Biochemist: The target is a DUF4168 domain-containing protein from Microcoleaceae: MGGDGAIAQESATEPSEAPPAIEEPSATPPPLDASTIPSAKVSQFVQAYVQVLDLLEQRQGEVKAAASQLEAKQLEGEIEAQALDIIEGAGLTQQEYLQLLSLANVDPEFGERIANGLEEARETETGEE

The starting design is an 85-residue minibinder: QSFLKILIKENRILHYKLFFRMMLKEVKKKGDEGISDKKYRKMYKQVFKKLRKGSSEVMEVLSDYIKNGDPEEALEKIMKILKED

Backbone model:
Amino acid sequence: MGGDGAIAQESATEPSEAPPAIEEPSATPPPLDASTIPSAKVSQFVQAYVQVLDLLEQRQGEVKAAASQLEAKQLEGEIEAQALDIIEGAGLTQQEYLQLLSLANVDPEFGERIANGLEEARETETGEE
Amino acid sequence: QSFLKILIKENRILHYKLFFRMMLKEVKKKGDEGISDKKYRKMYKQVFKKLRKGSSEVMEVLSDYIKNGDPEEALEKIMKILKED
Repeated sequence: MGGDGAIAQESATEPSEAPPAIEEPSATPPPLDASTIPSAKVSQFVQAYVQVLDLLEQRQGEVKAAASQLEAKQLEGEIEAQALDIIEGAGLTQQEYLQLLSLANVDPEFGERIANGLEEARETETGEE
Repeated sequence: QSFLKILIKENRILHYKLFFRMMLKEVKKKGDEGISDKKYRKMYKQVFKKLRKGSSEVMEVLSDYIKNGDPEEALEKIMKILKED
């Protein structure tokens, strides 16, 4: 049983309309459609994604190397809070981030939009640390 | 089961999927036409499936590509992994 749909449809509270560009708040309409995701949301996701990726690379090893299960749990809580801060700082809710992440993984066209956004972000960094 | 575990898994999958896509674009840009578009799509599906299952072999090849930037070497190794599994 593939659980993809269950994760992407956590809360169907306000299906009032399926706006392609205007209303993209916490509402979770029918299956995500890459063409309806505004460019601003893609940019927000890319910004958050890069920072979350860096966070996980830095700290996931700490959880595996923790001296005790209690320490591992504490580290997981810290990392989780940091990830949420990053996501919210980029202008996304936790639910929106997960929906976009799932879409990027299953929809080739949206994945391409994310890849393009990453290329643009790397160009602005110009190889700085 | 928690948000963090989902985040770790799905972010990792996306990370390697995007770099595999970048790798394939570089190979195709160099004009190496030994691999049809249909075969690229098949490999992409197979790589995604292995990443979702947590294949350390695929992740190690892609991690090496990220470090050394050799797309042809990475592609050859991926094809070998897909052929054997």

Where do they meet?

Structural biologist: The binder's first helix lies across a mostly helical site. Its Leu7 and Leu14 cover hydrophobic target residues, including Tyr49, Val52, Tyr97 and Leu101, while its Glu10 and Lys17 hydrogen-bond to target Asn105. All structures and binding effects here are computed, not measured, and may be mistaken.

Biochemist: Tighter or looser binding after changing binder leucine 7 to valine, glutamate 10 to histidine, arginine 12 to isoleucine and phenylalanine 48 to methionine?

Structural biologist: Much looser, as predicted. Originally, Leu7 touches target Val52 and Tyr97, while Glu10 and second-helix Phe48 meet target Asn105. The candidate has no reliable pose to compare. The start remains our reference, the best design so far.

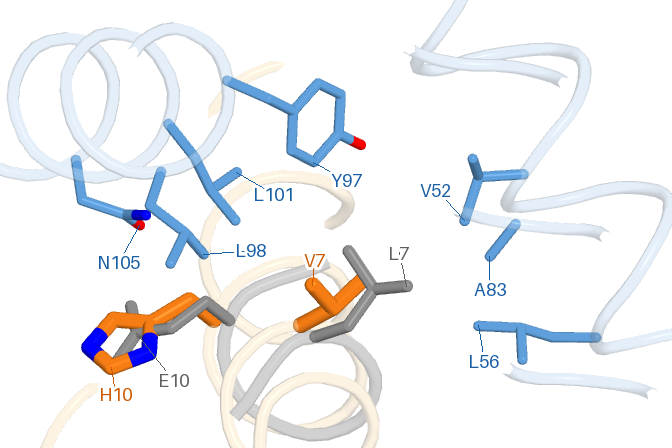
Leucine 7 to valine and glutamate 10 to histidine, old side chains gray and new orange, with target Val52, Tyr97 and Asn105 in blue. In every panel, a dashed line is a polar contact in that particular model; a bond that most other predictions lack is treated as absent in the text.

Biochemist: Is binding worse or better with asparagine 11 to glutamine and lysine 17 to proline?

Structural biologist: Predicted worse, with no dependable pose. Lys17 normally hydrogen-bonds to the target backbone at Ala104 and Asn105; proline cannot, and may distort the helix.

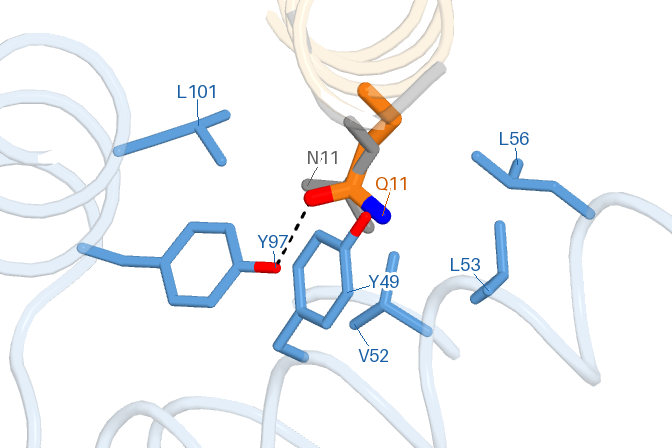
Asparagine 11 to glutamine, with target Tyr49 and Tyr97.

Biochemist: Which direction does binding move with asparagine 11 to glutamine, isoleucine 13 to threonine, histidine 15 to lysine and lysine 45 to valine?

Structural biologist: Sharply upward in the prediction, making this the reference. The longer Gln11 keeps the hydrogen bond to target Tyr97 and also reaches Val52 and Leu56. Lys15 adds a salt bridge to target Glu57. Thr13 still touches target Asn105, and position 45 makes no steady contact. The added packing and charge pairing plausibly help, though neither is isolated.

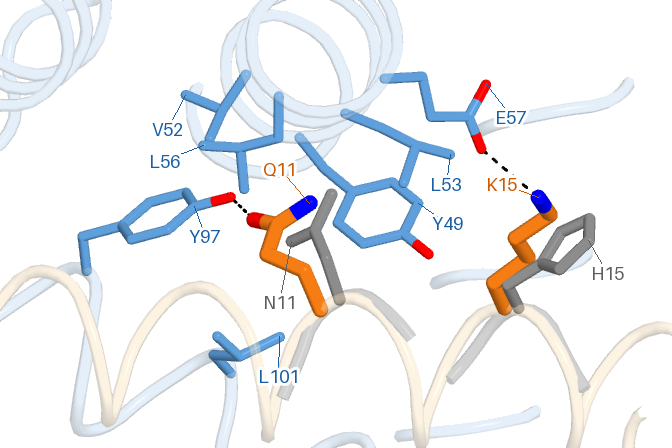
Asparagine 11 to glutamine and histidine 15 to lysine, with target Val52, Glu57 and Tyr97, the old binder overlaid on the new pose.

Biochemist: Should glutamine 11 to valine with lysine 17 to tyrosine bind worse than the reference?

Structural biologist: Yes, it is expected to. Val11 retains hydrophobic packing but cannot hydrogen-bond to target Tyr97. Tyr17 loses lysine's hold on target Ala104 and Asn105, and the binder shifts.

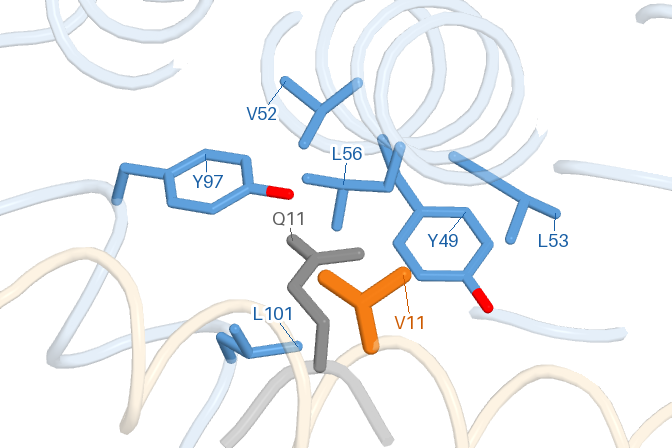
Glutamine 11 to valine, with target Tyr49, Leu56 and Tyr97.

Biochemist: How do leucine 7 to methionine and glutamate 10 to glutamine look?

Structural biologist: Poor; predicted binding deteriorates. Met7 additionally reaches target Ala83, but the binder moves. Gln10 loses a hydrogen bond to target Asn105, which also parts from binder Thr13 and Phe48. Either replacement could be responsible.

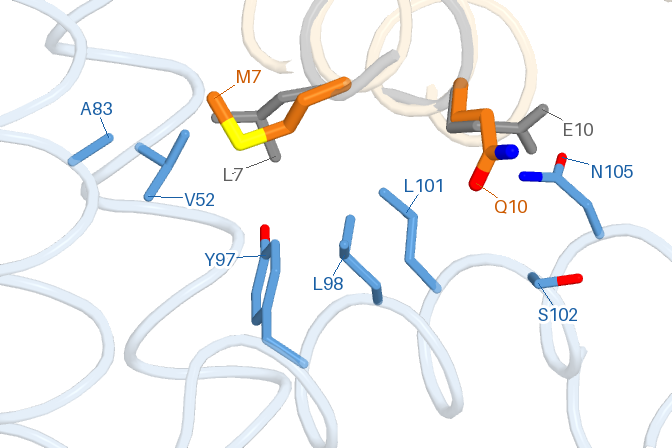
Leucine 7 to methionine and glutamate 10 to glutamine, with target Ala83, Tyr97 and Asn105.

Biochemist: Upgrade or downgrade: phenylalanine 3 to tryptophan, leucine 7 to phenylalanine, lysine 15 to tyrosine and arginine 21 to alanine?

Structural biologist: A large predicted downgrade. Trp3 loses target Leu84, Gln94 and Leu98, and Tyr15 gives up the bridge to target Glu57. Phe7 touches more surface, but its bulk may contribute to the altered pose. Position 21 only grazes the target either way.

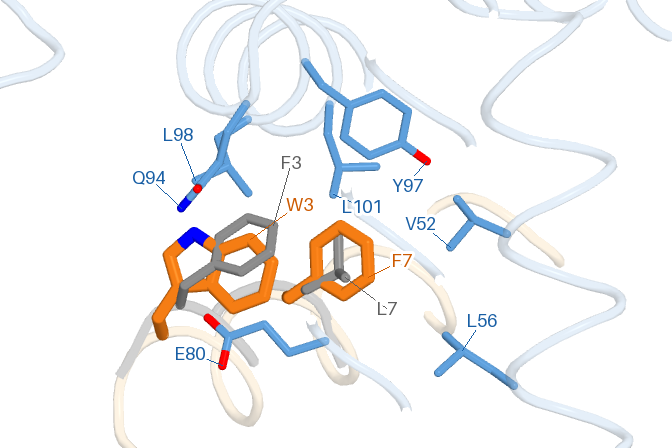
Leucine 7 to phenylalanine and phenylalanine 3 to tryptophan, with target Glu80, Tyr97 and Leu98.

Biochemist: Tighter or looser after glutamate 10 to asparagine and aspartate 37 to isoleucine?

Structural biologist: Looser, as modelled. Asn10 keeps only the backbone hydrogen bond to target Asn105, and binder Lys17 loses its bond to target Ala104. The shorter side chain may support this region less well, though position 37, outside the interface, could act indirectly.

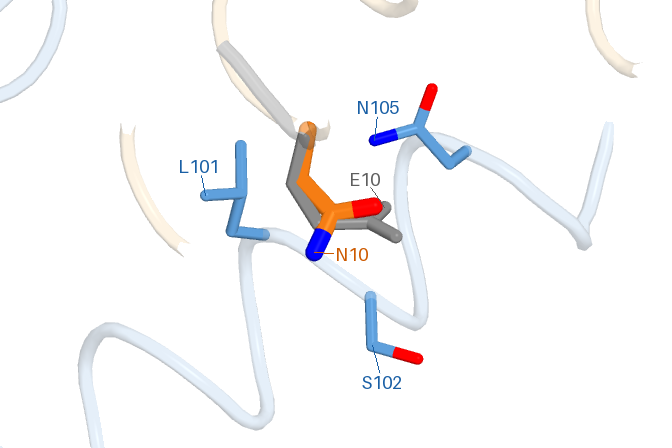
Glutamate 10 to asparagine, with target Leu101 and Asn105.

Biochemist: Worse or better with leucine 7 to histidine and lysine 25 to histidine?

Structural biologist: Far worse by prediction, despite new hydrogen bonds from His7 to target Tyr97 and from His25 to target Glu112 and Asn116. The binder repositions, and its Gln11 leaves target Val52. Burying polar histidine may cost more than those bonds repay.

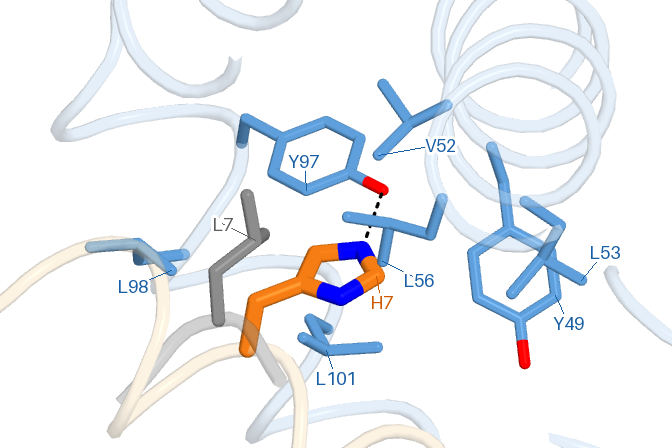
Leucine 7 to histidine, with target Val52, Tyr97 and Leu101.

Biochemist: Which way does binding move with phenylalanine 3 to methionine, glutamine 11 to tyrosine, leucine 14 to asparagine and lysine 15 to tyrosine?

Structural biologist: Steeply downward in the prediction, with no trustworthy pose. Asparagine probably substitutes poorly for Leu14 against target Phe45, Tyr49, Leu101 and Ala104, but the other replacements may matter too.

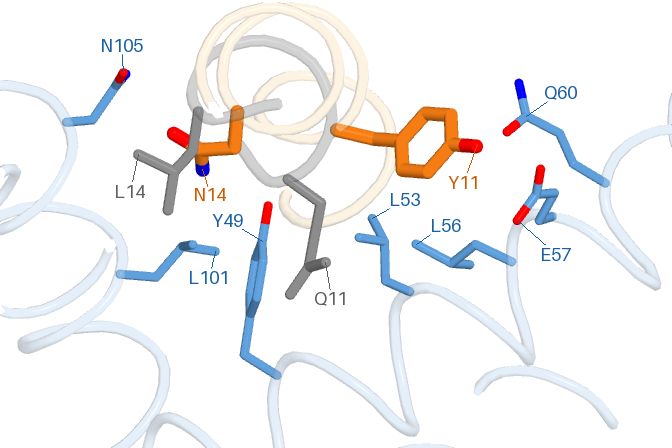
Glutamine 11 to tyrosine and leucine 14 to asparagine, with target Tyr49, Leu56 and Leu101.

Biochemist: Should isoleucine 6 to valine with leucine 7 to asparagine bind worse?

Structural biologist: Yes, much worse is expected. Val6 loses a marginal contact with target Leu98. Asn7 leaves target Val52 and Tyr97 for Leu98 and Leu101 as the binder shifts, suggesting that a small amide suits leucine's patch badly.

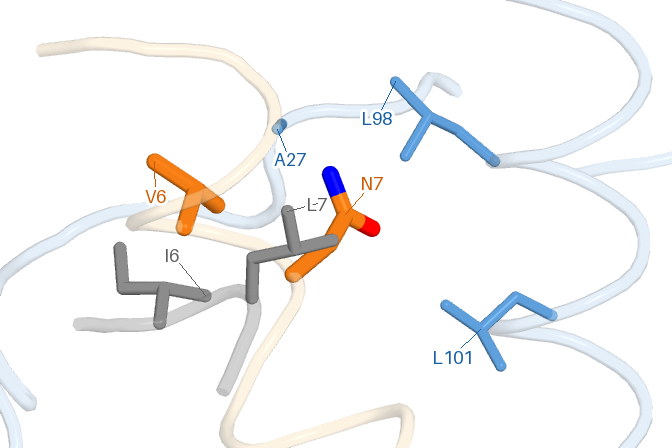
Leucine 7 to asparagine and isoleucine 6 to valine, with target Leu98 and Leu101, the old binder overlaid on the new pose.

Biochemist: How about phenylalanine 3 to methionine, isoleucine 8 to valine, glutamate 10 to aspartate and arginine 52 to tyrosine?

Structural biologist: Poor; computed binding weakens. Met3 loses target Leu84 and Leu98, and Asp10 drops a hydrogen bond to target Asn105. Val8 still meets target Leu56, while binder position 52 stays unengaged. Thinner packing in a shifted pose may contribute.

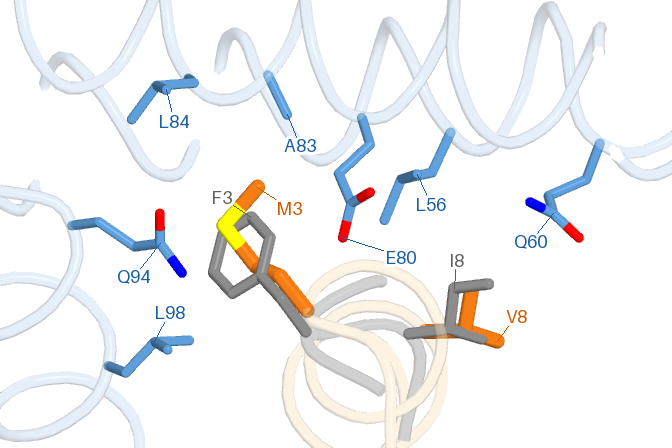
Phenylalanine 3 to methionine and isoleucine 8 to valine, with target Leu56, Leu84 and Leu98.

Biochemist: Is lysine 15 to arginine with lysine 17 to leucine an upgrade or a downgrade?

Structural biologist: A predicted upgrade, and the new reference. Arg15 preserves the bridge to target Glu57. Leu17 gives up lysine's hydrogen bonds but still rests against target Asn105. The gain may arise nearby: binder Leu18 meets target Tyr49, and second-helix Arg41 and Tyr44 reach target Pro108 and Ala104, respectively.

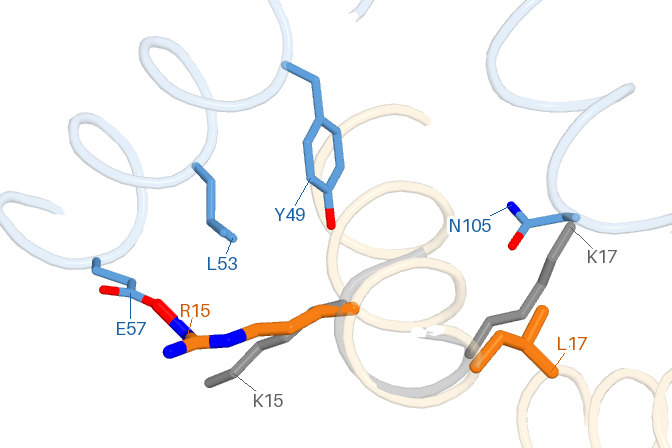
Lysine 15 to arginine and lysine 17 to leucine, with target Glu57 and Asn105, the old binder overlaid on the new pose.

Biochemist: Tighter or looser after serine 2 to leucine, leucine 7 to phenylalanine, glutamine 11 to aspartate and leucine 14 to glutamate?

Structural biologist: Predicted far looser, and the placement is uncertain. Ser2 is an unengaged loop residue, but Gln11 and Leu14 face largely hydrophobic target surface, where carboxylates are probably costly to bury.

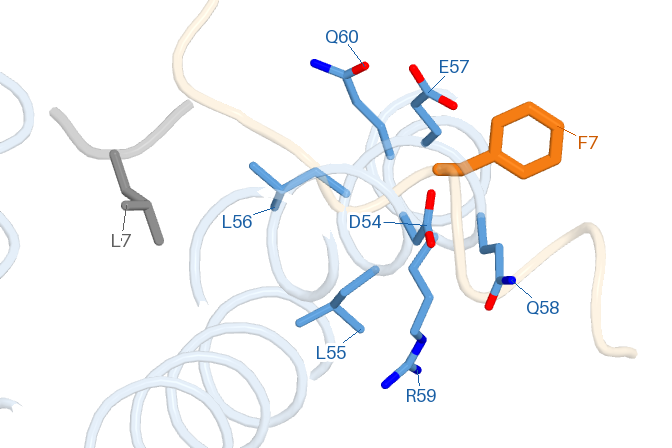
Leucine 7 to phenylalanine, with target Leu56, Glu57 and Gln60, the candidate overlaid on the earlier pose.

Biochemist: Worse or better with leucine 4 to isoleucine, leucine 7 to isoleucine, leucine 17 to lysine and arginine 21 to leucine?

Structural biologist: Much worse, as computed. In this reference, Arg21 bridges to target Glu112 and Glu119, which leucine cannot do. Ile4 loses target Glu76, and Ile7 loses target Val52. Hydrogen bonds from Lys17 to target Asn105 apparently do not compensate.

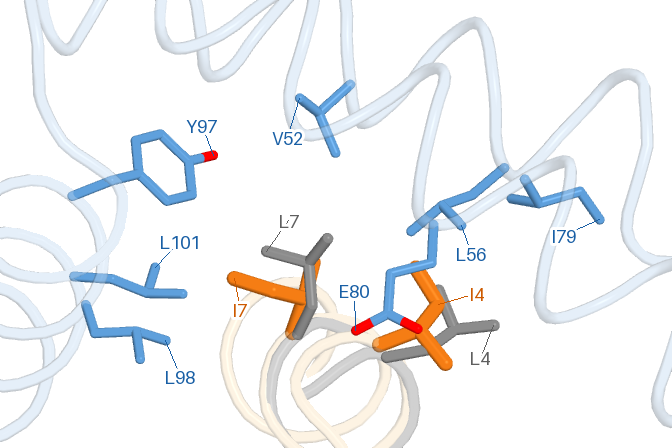
Leucine 7 to isoleucine and leucine 4 to isoleucine, with target Val52, Glu80 and Tyr97.

Biochemist: Where does binding go with glutamate 10 to glutamine and arginine 41 to lysine?

Structural biologist: Upward, by prediction, so this becomes the reference. Gln10 keeps target Leu101 and the backbone hydrogen bond to Asn105, losing glutamate's other bond there. Lys41 retains the bridge to target Glu109 and adds packing against it. These contacts don't clearly explain the gain.

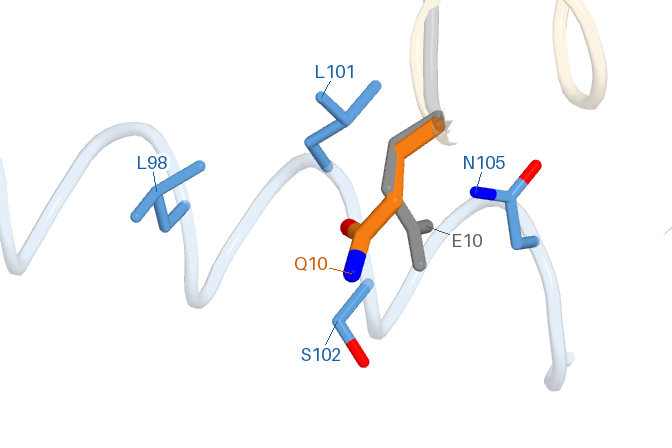
Glutamate 10 to glutamine, with target Leu101 and Asn105.

Biochemist: Should we expect worse binding from leucine 4 to isoleucine, leucine 7 to alanine, leucine 14 to arginine and arginine 15 to glutamate?

Structural biologist: Yes, the prediction is far worse. No convincing pose emerges, but Ala7 could leave a cavity, Arg14 could bury a charge, and Glu15 could repel target Glu57.

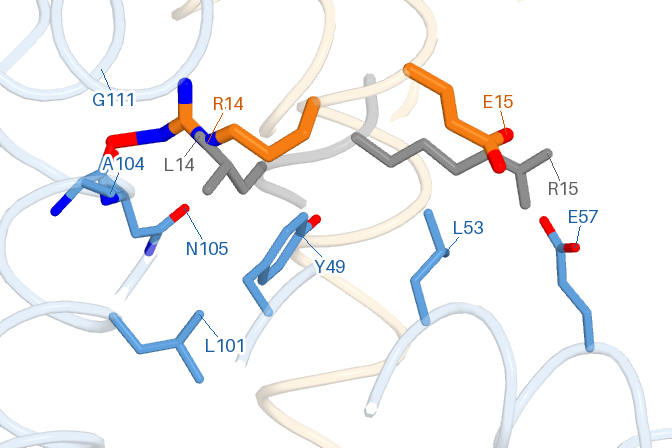
Leucine 14 to arginine and arginine 15 to glutamate, with target Tyr49, Glu57 and Leu101.

Biochemist: Upgrade or downgrade: leucine 4 to threonine, leucine 17 to serine, lysine 41 to valine and valine 45 to alanine?

Structural biologist: A large modelled downgrade, with the binder displaced. Thr4 and Ser17 trade packing for hydrogen bonds to target Glu80 and Asn105, respectively. Val41 loses the bridge to target Glu109, and Ala45 no longer brushes target Val106 and Pro108. These smaller side chains probably surrender too much contact.

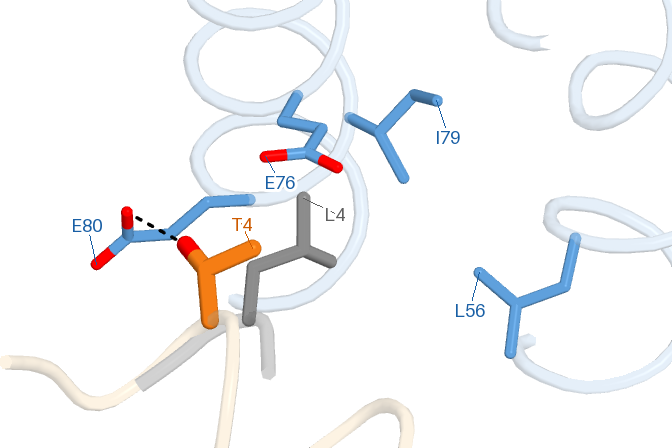
Leucine 4 to threonine, with target Glu76 and Glu80.

Biochemist: Which design is best overall?

Structural biologist: The candidate that introduces Gln10 with Lys41, carrying forward Gln11, Thr13, Arg15, Leu17 and Val45. It is predicted to bind far better than the start, with a confidently modelled interface: QSFLKILIKQQRTLRYLLFFRMMLKEVKKKGDEGISDKKYKKMYVQVFKKLRKGSSEVMEVLSDYIKNGDPEEALEKIMKILKED

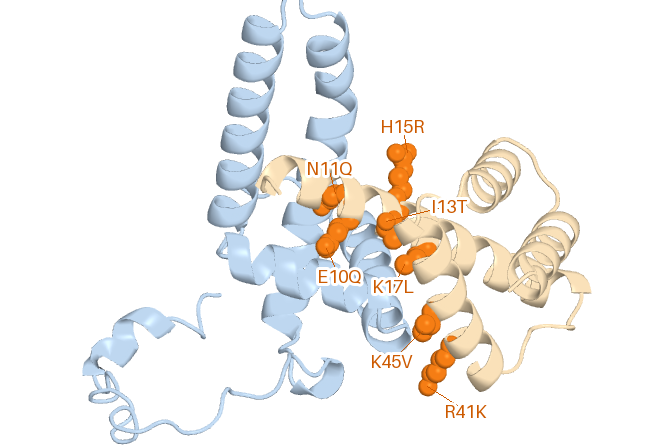
The final complex, target pale blue and binder pale orange, with side chains that differ from the start as orange spheres.

Biochemist: So what does this target want from a binder?

Structural biologist: The predictions favor a helix with Phe3 and leucines at 4, 7 and 14 forming its hydrophobic face. Glutamine at 11 combines packing with a hydrogen bond to target Tyr97, while binder Gln10, Thr13, Leu17 and Phe48 surround target Asn105. Positive side chains suit the acidic rim: binder 15 pairs with target Glu57, 21 with target Glu112 and Glu119, and 41 with target Glu109.

Because replacements come in groups, individual preferences are inferred. Still, every candidate that replaces Leu7 or Leu14 fares worse. The predictions favor keeping both, and avoiding proline within the helix, charges on the hydrophobic face and loss of the rim's salt bridges.